Variants of a minibinder against a YlbF family regulator

The target, a YlbF family regulator: MDVKVVLSSEEIIRGLKHYRRIAKQDLLRAPETDDPEAFRQHAEARRGVYAELSQLAEVKSPDEVAEEALRVYKDLPFVTGSERPEHTEIKGRENALENFFLMIGLEPRVRREARSMRPSLAGAGGPSGAQGDDAAGGLEAG

The starting binder, 63 residues long: MSKLEKSAAIIDALDQLSDIHAFLMNMLASPEVTSKMSKEEIEIVKKAKEKYPEIKREIYKLA

The two are predicted to dock like this:
Amino acid sequence: MDVKVVLSSEEIIRGLKHYRRIAKQDLLRAPETDDPEAFRQHAEARRGVYAELSQLAEVKSPDEVAEEALRVYKDLPFVTGSERPEHTEIKGRENALENFFLMIGLEPRVRREARSMRPSLAGAGGPSGAQGDDAAGGLEAG
Amino acid sequence: MSKLEKSAAIIDALDQLSDIHAFLMNMLASPEVTSKMSKEEIEIVKKAKEKYPEIKREIYKLA
């Protein structure tokens, strides 16, 4: 199924710069929390995803950027709802990719299908069994 | 609640808030949506989007 993005390359790049700035602000705030490493790892992971997508958006069409983001998302281990500290980086990458899909108006069915393809770490509560992304309009934690 | 469980819960809440913010960004960027809205309705969405940093700061007080 072909991905169609109605945002221009300039709009995507602007949105990604905005998200990178937000992640940088979160990095500056992390030392003030009771768990600086968790908040730092999450923000760094988000910043990394947005930087990679920004670089791609400079040389690829919006559709091509969205397709690459979906490919990365499909390979991302499913960790929605996990409280394990070693999963914090993956949760940050997940959040960044999901925010990107929402920002560009990716059809929810495309995102949900991609989510269901993600590798399960637990085996018993994989993407199709967890309320990670689209129950109640994608507002469910984890 | 342990510190690790609390951090995970706060991060999950921030992730959900970020999803709402991303929806609002897309609404404002989409001519198909904005062409069907009054100027007043567009301003309401802009104000809601602009509340994101404030709500985020409040949630961070739990961290």
């Amino acid at each position: 199924m072909d991905v169609k993005v109605v945002l221009s390359s300039e709009e995507i790049i602007r949105g990604l710069k905005h998200y990178r700035r937000i992640a940088k602000q979160d990095l500056l705030r992390a030392p003030e929390t009771d768990d600086p490493e968790a908040f730092r790892q999450h923000a760094e992971a988000r910043r990394g995803v947005y930087a990679e997508l920004s670089q791609l958006a400079e040389v690829k069409s919006p559709d091509e950027v969205a397709e690459e983001a979906l490919r990365v998302y499909k390979d991302l281990p499913f960790v929605t709802g996990s409280e394990r500290p070693e999963h914090t980086e993956i949760k940050g990458r997940e959040n960044a990719l999901e925010n990107f899909f929402l920002m560009i108006g990716l059809e929810p069915r495309v995102r949900r299908e991609a989510r269901s393809m993600r590798p399960s770490l637990a085996g018993a509560g994989g993407p199709s069994g967890a309320q990670g992304d689209d129950a109640a309009g994608g507002l469910e934690a984890g | 609640m342990s510190k690790l469980e609390k951090s995970a819960a706060i991060i999950d809440a921030l992730d959900q808030l970020s999803d709402i913010h991303a929806f609002l960004m897309n609404m404002l960027a989409s001519p198909e949506v904005t062409s069907k809205m009054s100027k007043e309705e567009i301003e309401i969405v802009k104000k809601a989007k602009e509340k994101y940093p404030e709500i985020k700061r409040e949630i961070y007080k739990l961290a």

The binder's first helix runs along a mostly helical site, from target Asp35, Phe39 and His42, past Asn95 and Asn99, to Tyr19, Leu102 and Met103. Its third helix and tail meet target Asp26, Arg29, Thr33 and Phe39. All structures and effects on binding described here are computed, not measured.

Each design is made from, and compared with, the template, meaning the best design so far. Mutations are always in the binder, and target residues are marked as such.

Problem 1. Asp15 hydrogen-bonds to target His42, Met25 rests against target His18, Tyr19 and Met103, Asn26 bonds to the backbone of target Met103, and Ala29 grazes target Leu7. What do Asp15→Asn, Met25→Leu, Asn26→Val and Ala29→Leu do together?

Solution. They are predicted to diminish binding. Asn15 keeps the bond to target His42 and adds others, but neither leucine finds a steady partner, and Val26 touches target Leu102 and Met103 without a hydrogen bond. The losses at 25 and 26 may outweigh the gains.

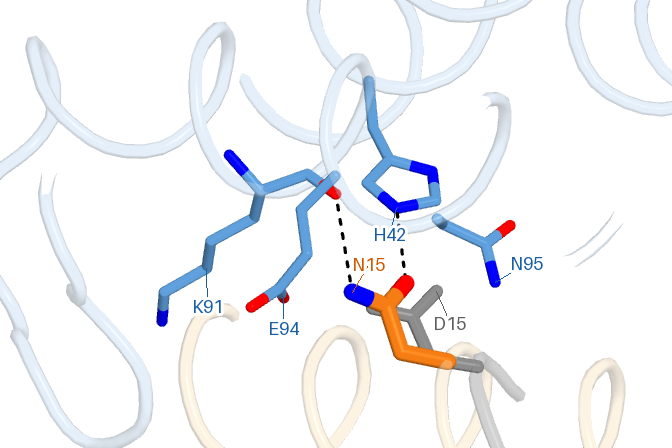
Asp15→Asn, with the old side chain gray, the new one orange, and target His42, Lys91, Glu94 and Asn95 blue. In every panel, a dashed line is a polar contact in that particular model; some don't hold up in repeat predictions, and the text doesn't count them.

Problem 2. Glu5 lies near the like-charged target Glu83, Ile11 nestles against target Ala38, Phe39 and His42, Leu14 brushes target Phe39, and Asp15 bonds to target His42. How does a design with Glu5→Val, Ile11→Met, Leu14→Met and Asp15→Pro fare?

Solution. It underperforms badly in silico, and no reliable complex emerges. Proline is a plausible culprit, since it disrupts helices and cannot make the bond to target His42, but its effect is not isolated.

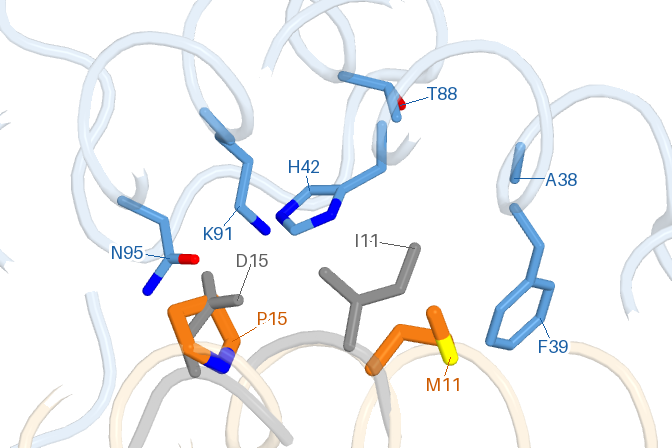
Ile11→Met and Asp15→Pro, laid onto the template's pose, with target Ala38, Phe39, His42, Thr88, Lys91 and Asn95.

Problem 3. Tyr60, in the third helix, lies against target Arg29, Thr33 and Phe39. What follows from Tyr60→Asp?

Solution. The mutation is predicted to be very damaging, leaving the binder's placement uncertain. Aspartate could in principle pair with target Arg29, but it is probably too small and polar to replace the ring's packing.

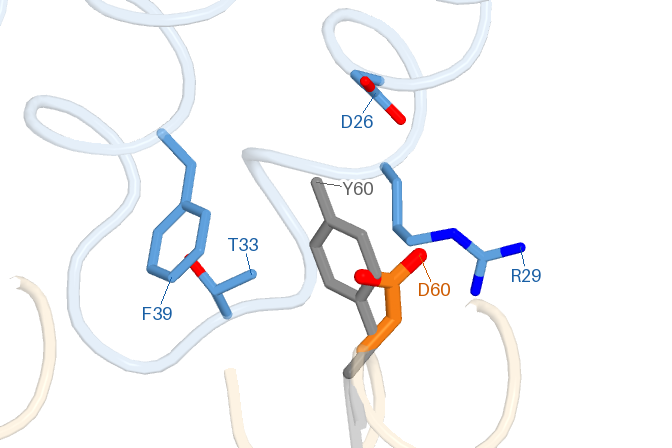
Tyr60→Asp, laid onto the template's pose, with target Asp26, Arg29, Thr33 and Phe39.

Problem 4. Ile11, in the first helix, sits against target Ala38, Phe39 and His42. What is the effect of Ile11→Lys?

Solution. Predicted binding is sharply diminished, and the model settles on no trustworthy arrangement. The likely cost is burying a charge against a largely nonpolar patch.

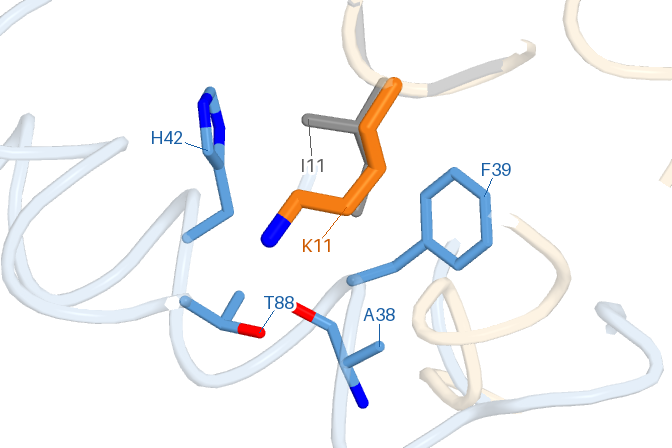
Ile11→Lys, laid onto the template's pose, with target Ala38, Phe39, His42 and Thr88.

Problem 5. Asp15 bonds to target His42, Ala22 fits against target Asn99 and Leu102, Lys56 forms a salt bridge with target Asp26, and Tyr60 covers target Arg29, Thr33 and Phe39. What happens with Asp15→Glu, Ala22→Asp, Lys56→Gln and Tyr60→Gln?

Solution. In silico this design underperforms by a wide margin and cannot be placed with confidence. A charge beside target Leu102, the forfeited salt bridge and the missing ring could each contribute.

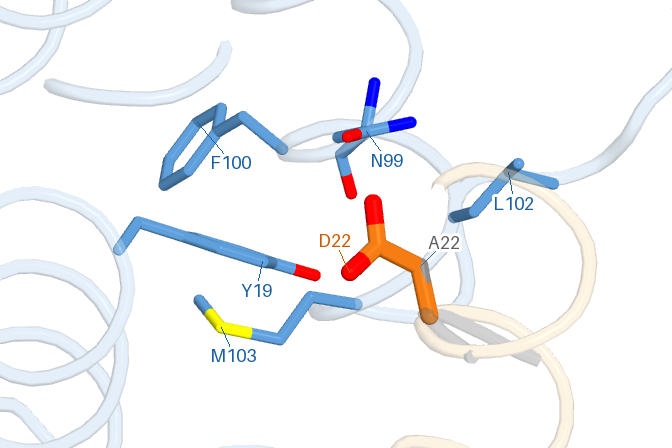
Ala22→Asp, laid onto the template's pose, with target Tyr19, Asn99, Phe100, Leu102 and Met103.

Problem 6. Ser30, in the loop after the first helix, has no consistent contact with the target. What does Ser30→Asn do?

Solution. It is predicted to boost binding greatly, and this design becomes the template. Asn30 reaches target Leu7, while binder Lys56 no longer sits near the like-charged target Arg46. A slightly longer polar side chain may extend the interface while still suiting the loop, though the visible changes are modest for so large an effect.

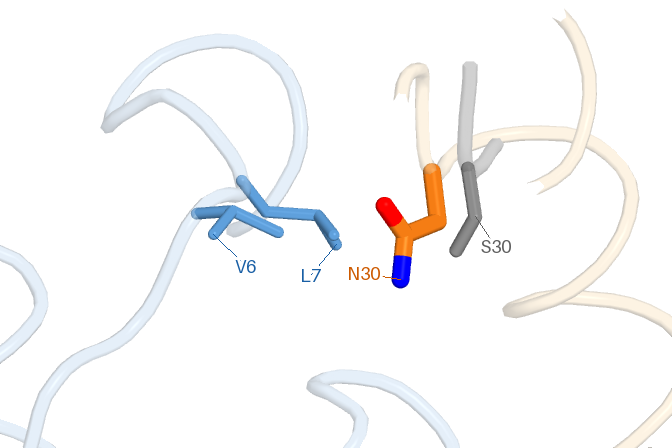
Ser30→Asn with target Val6 and Leu7.

Problem 7. Leu4 touches target Pro85, and Met25 touches target His18, Tyr19 and Met103. Tyr60 and Ala63 share target Thr33 and Phe39, with the tyrosine also on target Arg29. How do Leu4→Lys, Met25→Leu, Tyr60→Ile and Ala63→Val fare?

Solution. The combination is predicted to be damaging. Lys4 gains a salt bridge to target Asp35, and Leu25 and Val63 retain the earlier partners, but Ile60 only skims target Thr33, and binder Ile10 leaves target Phe39. Thinner packing around that phenylalanine is a likely cause.

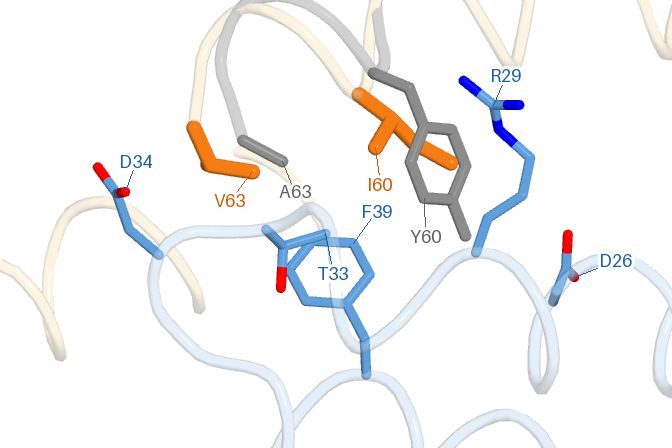
Ala63→Val and Tyr60→Ile with target Asp26, Arg29, Thr33, Asp34 and Phe39.

Problem 8. Tyr60 leans on target Arg29, Thr33 and Phe39, with target Asp26 nearby. What comes of Tyr60→Lys?

Solution. The design falls far below the template in silico, with no dependable bound structure. Since either charge fares poorly here, loss of the aromatic ring is the simplest explanation.

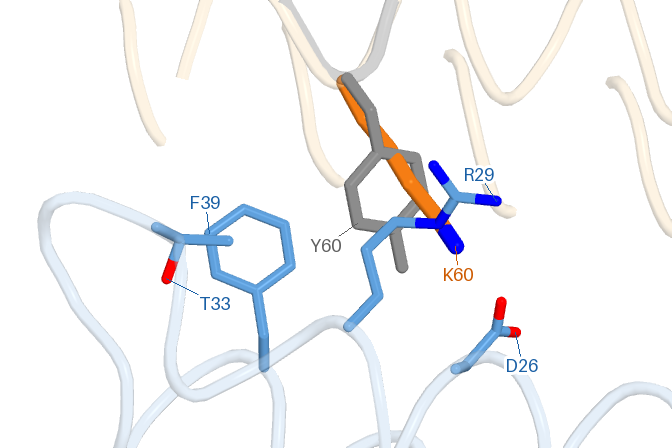
Tyr60→Lys, laid onto the template's pose, with target Asp26, Arg29, Thr33 and Phe39.

Problem 9. Leu4 touches target Pro85, and Asp19 bonds to target Asn99 close to the acidic target Glu98. Phe23 and Arg57 make only glancing contact with target Leu102 and Arg29, respectively. What do Leu4→Lys, Asp19→Asn, Phe23→Ile and Arg57→Asp do?

Solution. They are predicted to be advantageous, and all four join Asn30 in the template. Lys4 and Asp57 form salt bridges with target Asp35 and Arg29, respectively. Asn19 bonds to target Asn95, and Ile23 settles against target Leu102. Better charge matching probably helps, including removal of an acid beside target Glu98, but no single mutation can be credited.

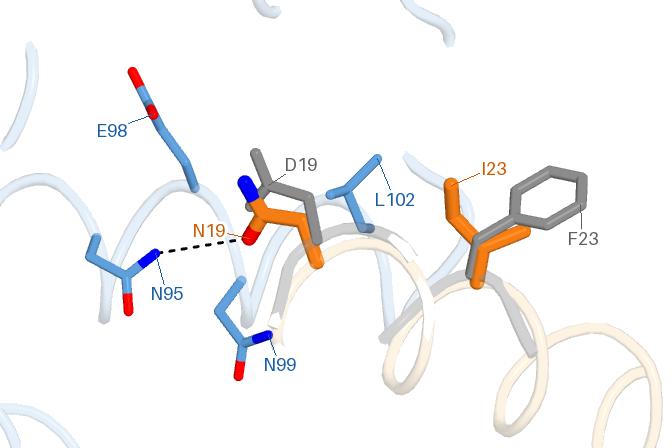
Asp19→Asn and Phe23→Ile with target Asn95, Glu98, Asn99 and Leu102.

Problem 10. Ser18, midway along the first helix, hydrogen-bonds to target Asn99. How does Ser18→Glu compare?

Solution. It is predicted to be tolerated, with no clear gain, so the template keeps serine. Glu18 forms a salt bridge with target Arg46 and a hydrogen bond with target Tyr50, but also approaches target Asp26. That repulsion, with some packing lost at binder Ala22 and Tyr60, may cancel the benefit.

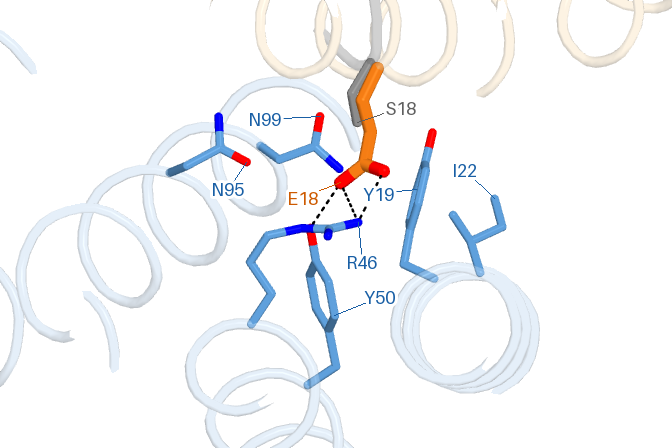
Ser18→Glu with target Tyr19, Ile22, Arg46, Tyr50, Asn95 and Asn99.

Problem 11. The terminal Ala63 touches target Thr33 and Phe39 and shares a backbone hydrogen bond with target Asp34. What is the effect of Ala63→Met?

Solution. Predicted binding is essentially unchanged, and alanine stays. Met63 keeps the backbone bond and spreads onto target Asp34 and Asp35, while binder Ile10 loses target Phe39 and binder Tyr60 loses a bond to target Asp26. The larger side chain seems to trade one set of contacts for another.

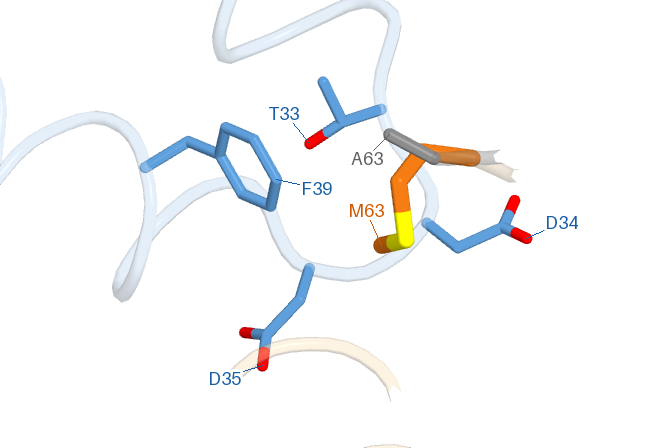
Ala63→Met with target Thr33, Asp34, Asp35 and Phe39.

Problem 12. Ile10 touches target Phe39, Asp15 bonds to target His42, Asn19 bonds to target Asn95, and Met25 lies on target His18 and Tyr19. What follows from Ile10→Glu, Asp15→Ile, Asn19→Asp and Met25→Phe?

Solution. The set is predicted to be severely damaging and yields no credible complex. Possible reasons include a charge against target Phe39, the lost bond to target His42 and renewed repulsion from target Glu98.

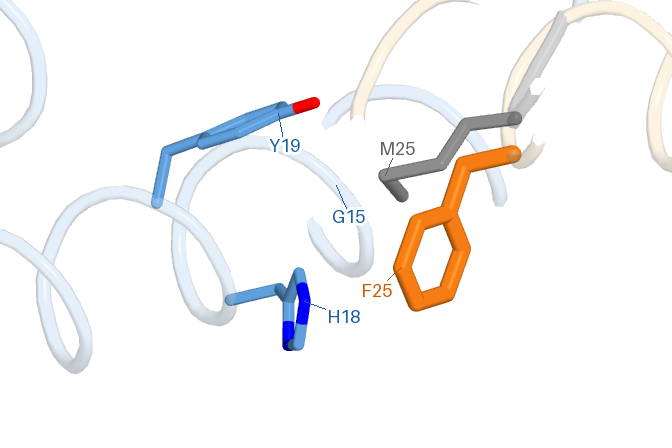
Met25→Phe, laid onto the template's pose, with target Gly15, His18 and Tyr19.

Problem 13. Asp12 just reaches target Lys91, Ile23 contacts target Leu102, Tyr52 rests on target Ile22, and Asp57 pairs with target Arg29. What happens with Asp12→Glu, Ile23→Leu, Tyr52→Asn and Asp57→Glu?

Solution. This design underperforms in silico. Leu23 and Glu57 preserve the old interactions, whereas Glu12 and Asn52 make no lasting contact. Losing the ring against target Ile22 may matter most, though that mutation is not tested alone.

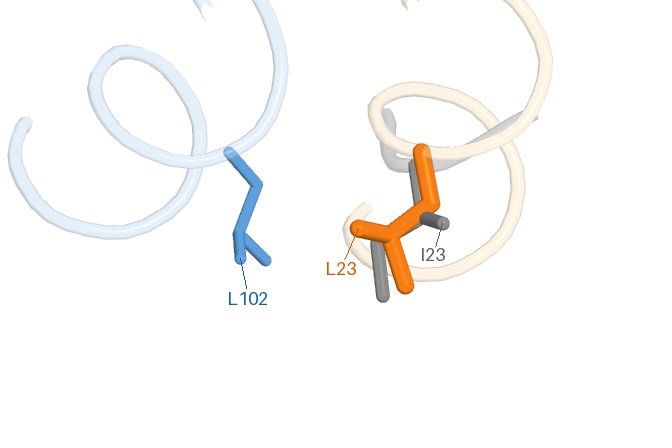
Ile23→Leu with target Leu102.

Problem 14. Asn30, in the binder's loop, lies against target Leu7. What does Asn30→Trp do?

Solution. It is predicted to diminish binding greatly. Trp30 touches both Val6 and Leu7 of the target, so the contacts do not explain the result. Perhaps asparagine suits the loop's shape in a way that neither serine nor bulky tryptophan does.

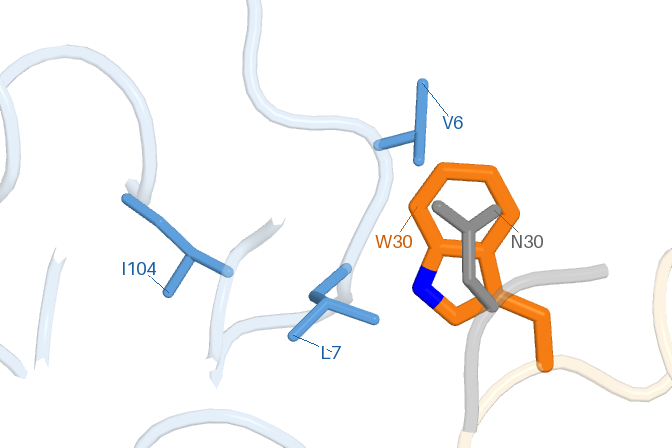
Asn30→Trp with target Val6, Leu7 and Ile104.

Problem 15. Ser7 hydrogen-bonds to target Asp35, and His21 to target Tyr19. Met25 touches target His18 and Tyr19, while Val33, in the second helix, has no regular partner. How do Ser7→Thr, His21→Tyr, Met25→Leu and Val33→Ile fare?

Solution. The design is about level with the template in silico and is not carried forward. Thr7 keeps the bond to target Asp35 and reaches target Phe39. Tyr21 lies against target Tyr19 and Ile22, Leu25 meets target Tyr19 and Met103, and Ile33 stays off the interface. These mostly conservative mutations appear to offer comparable interactions.

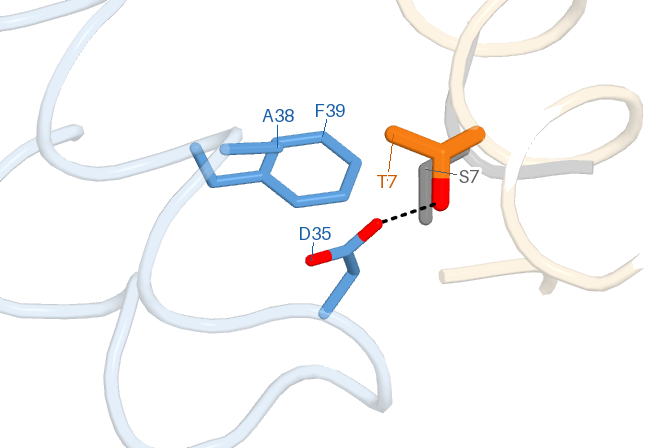
Ser7→Thr with target Asp35, Ala38 and Phe39.

Problem 16. Asn19 bonds to target Asn95, Asn26 to the backbone of target Met103, and Tyr60 to target Asp26. Tyr60 and Ala63 also cover target Thr33 and Phe39. What comes of Asn19→Asp, Asn26→Glu, Tyr60→Gln and Ala63→Ile?

Solution. Together they are predicted to be highly damaging, and the binding geometry is left unresolved. Removing Tyr60 may be enough, judging by the other mutations there, and the new acids could add to the cost.

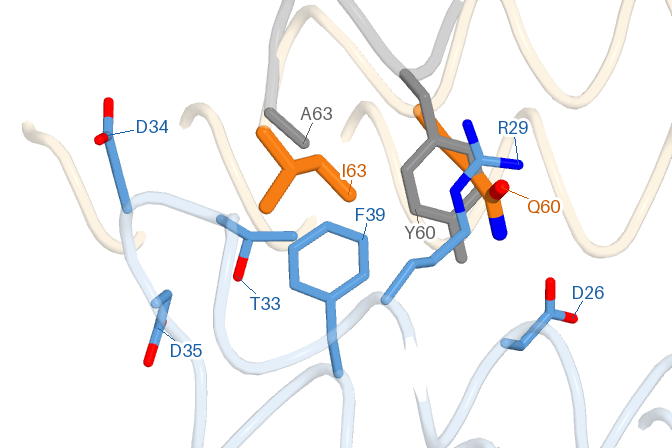
Tyr60→Gln and Ala63→Ile, laid onto the template's pose, with target Asp26, Arg29, Thr33, Asp34, Asp35 and Phe39.

The best design overall is that of Problem 9, which far outperforms the starting binder in silico and has a confidently modelled interface. It carries Leu4→Lys, Asp19→Asn, Phe23→Ile, Ser30→Asn and Arg57→Asp.

Its sequence: MSKKEKSAAIIDALDQLSNIHAILMNMLANPEVTSKMSKEEIEIVKKAKEKYPEIKDEIYKLA

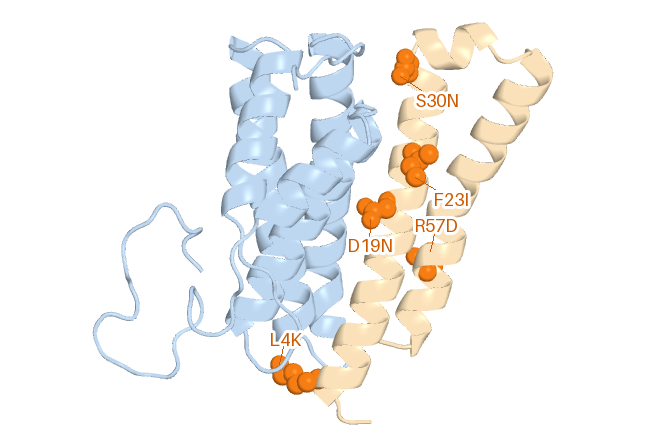
The final complex, with the target pale blue, the binder pale orange, and side chains that differ from the start as orange spheres.

The predictions favor a binder that covers the patch around target Phe39 with a nonpolar Ile11 and an aromatic Tyr60, and that meets target Leu7 with a compact, polar Asn30. Single mutations support each of these choices. As a group, the predictions also favor Lys4 opposite target Asp35, an acid at 57 opposite target Arg29, a neutral Asn19 near target Glu98, and an aliphatic residue at 23 on target Leu102.

The modelled interface further uses hydrogen bonds from binder Asp15 and Asn26, a small Ala22, the ring of Tyr52 and the charge of Lys56, although these are only varied in combinations. Binder positions 7, 18, 21, 25 and 63 appear to allow some variation. The predictions argue against a charge at 11, replacing the ring at 60, tryptophan at 30 and, less directly, proline within the first helix or acids facing the target's nonpolar patches.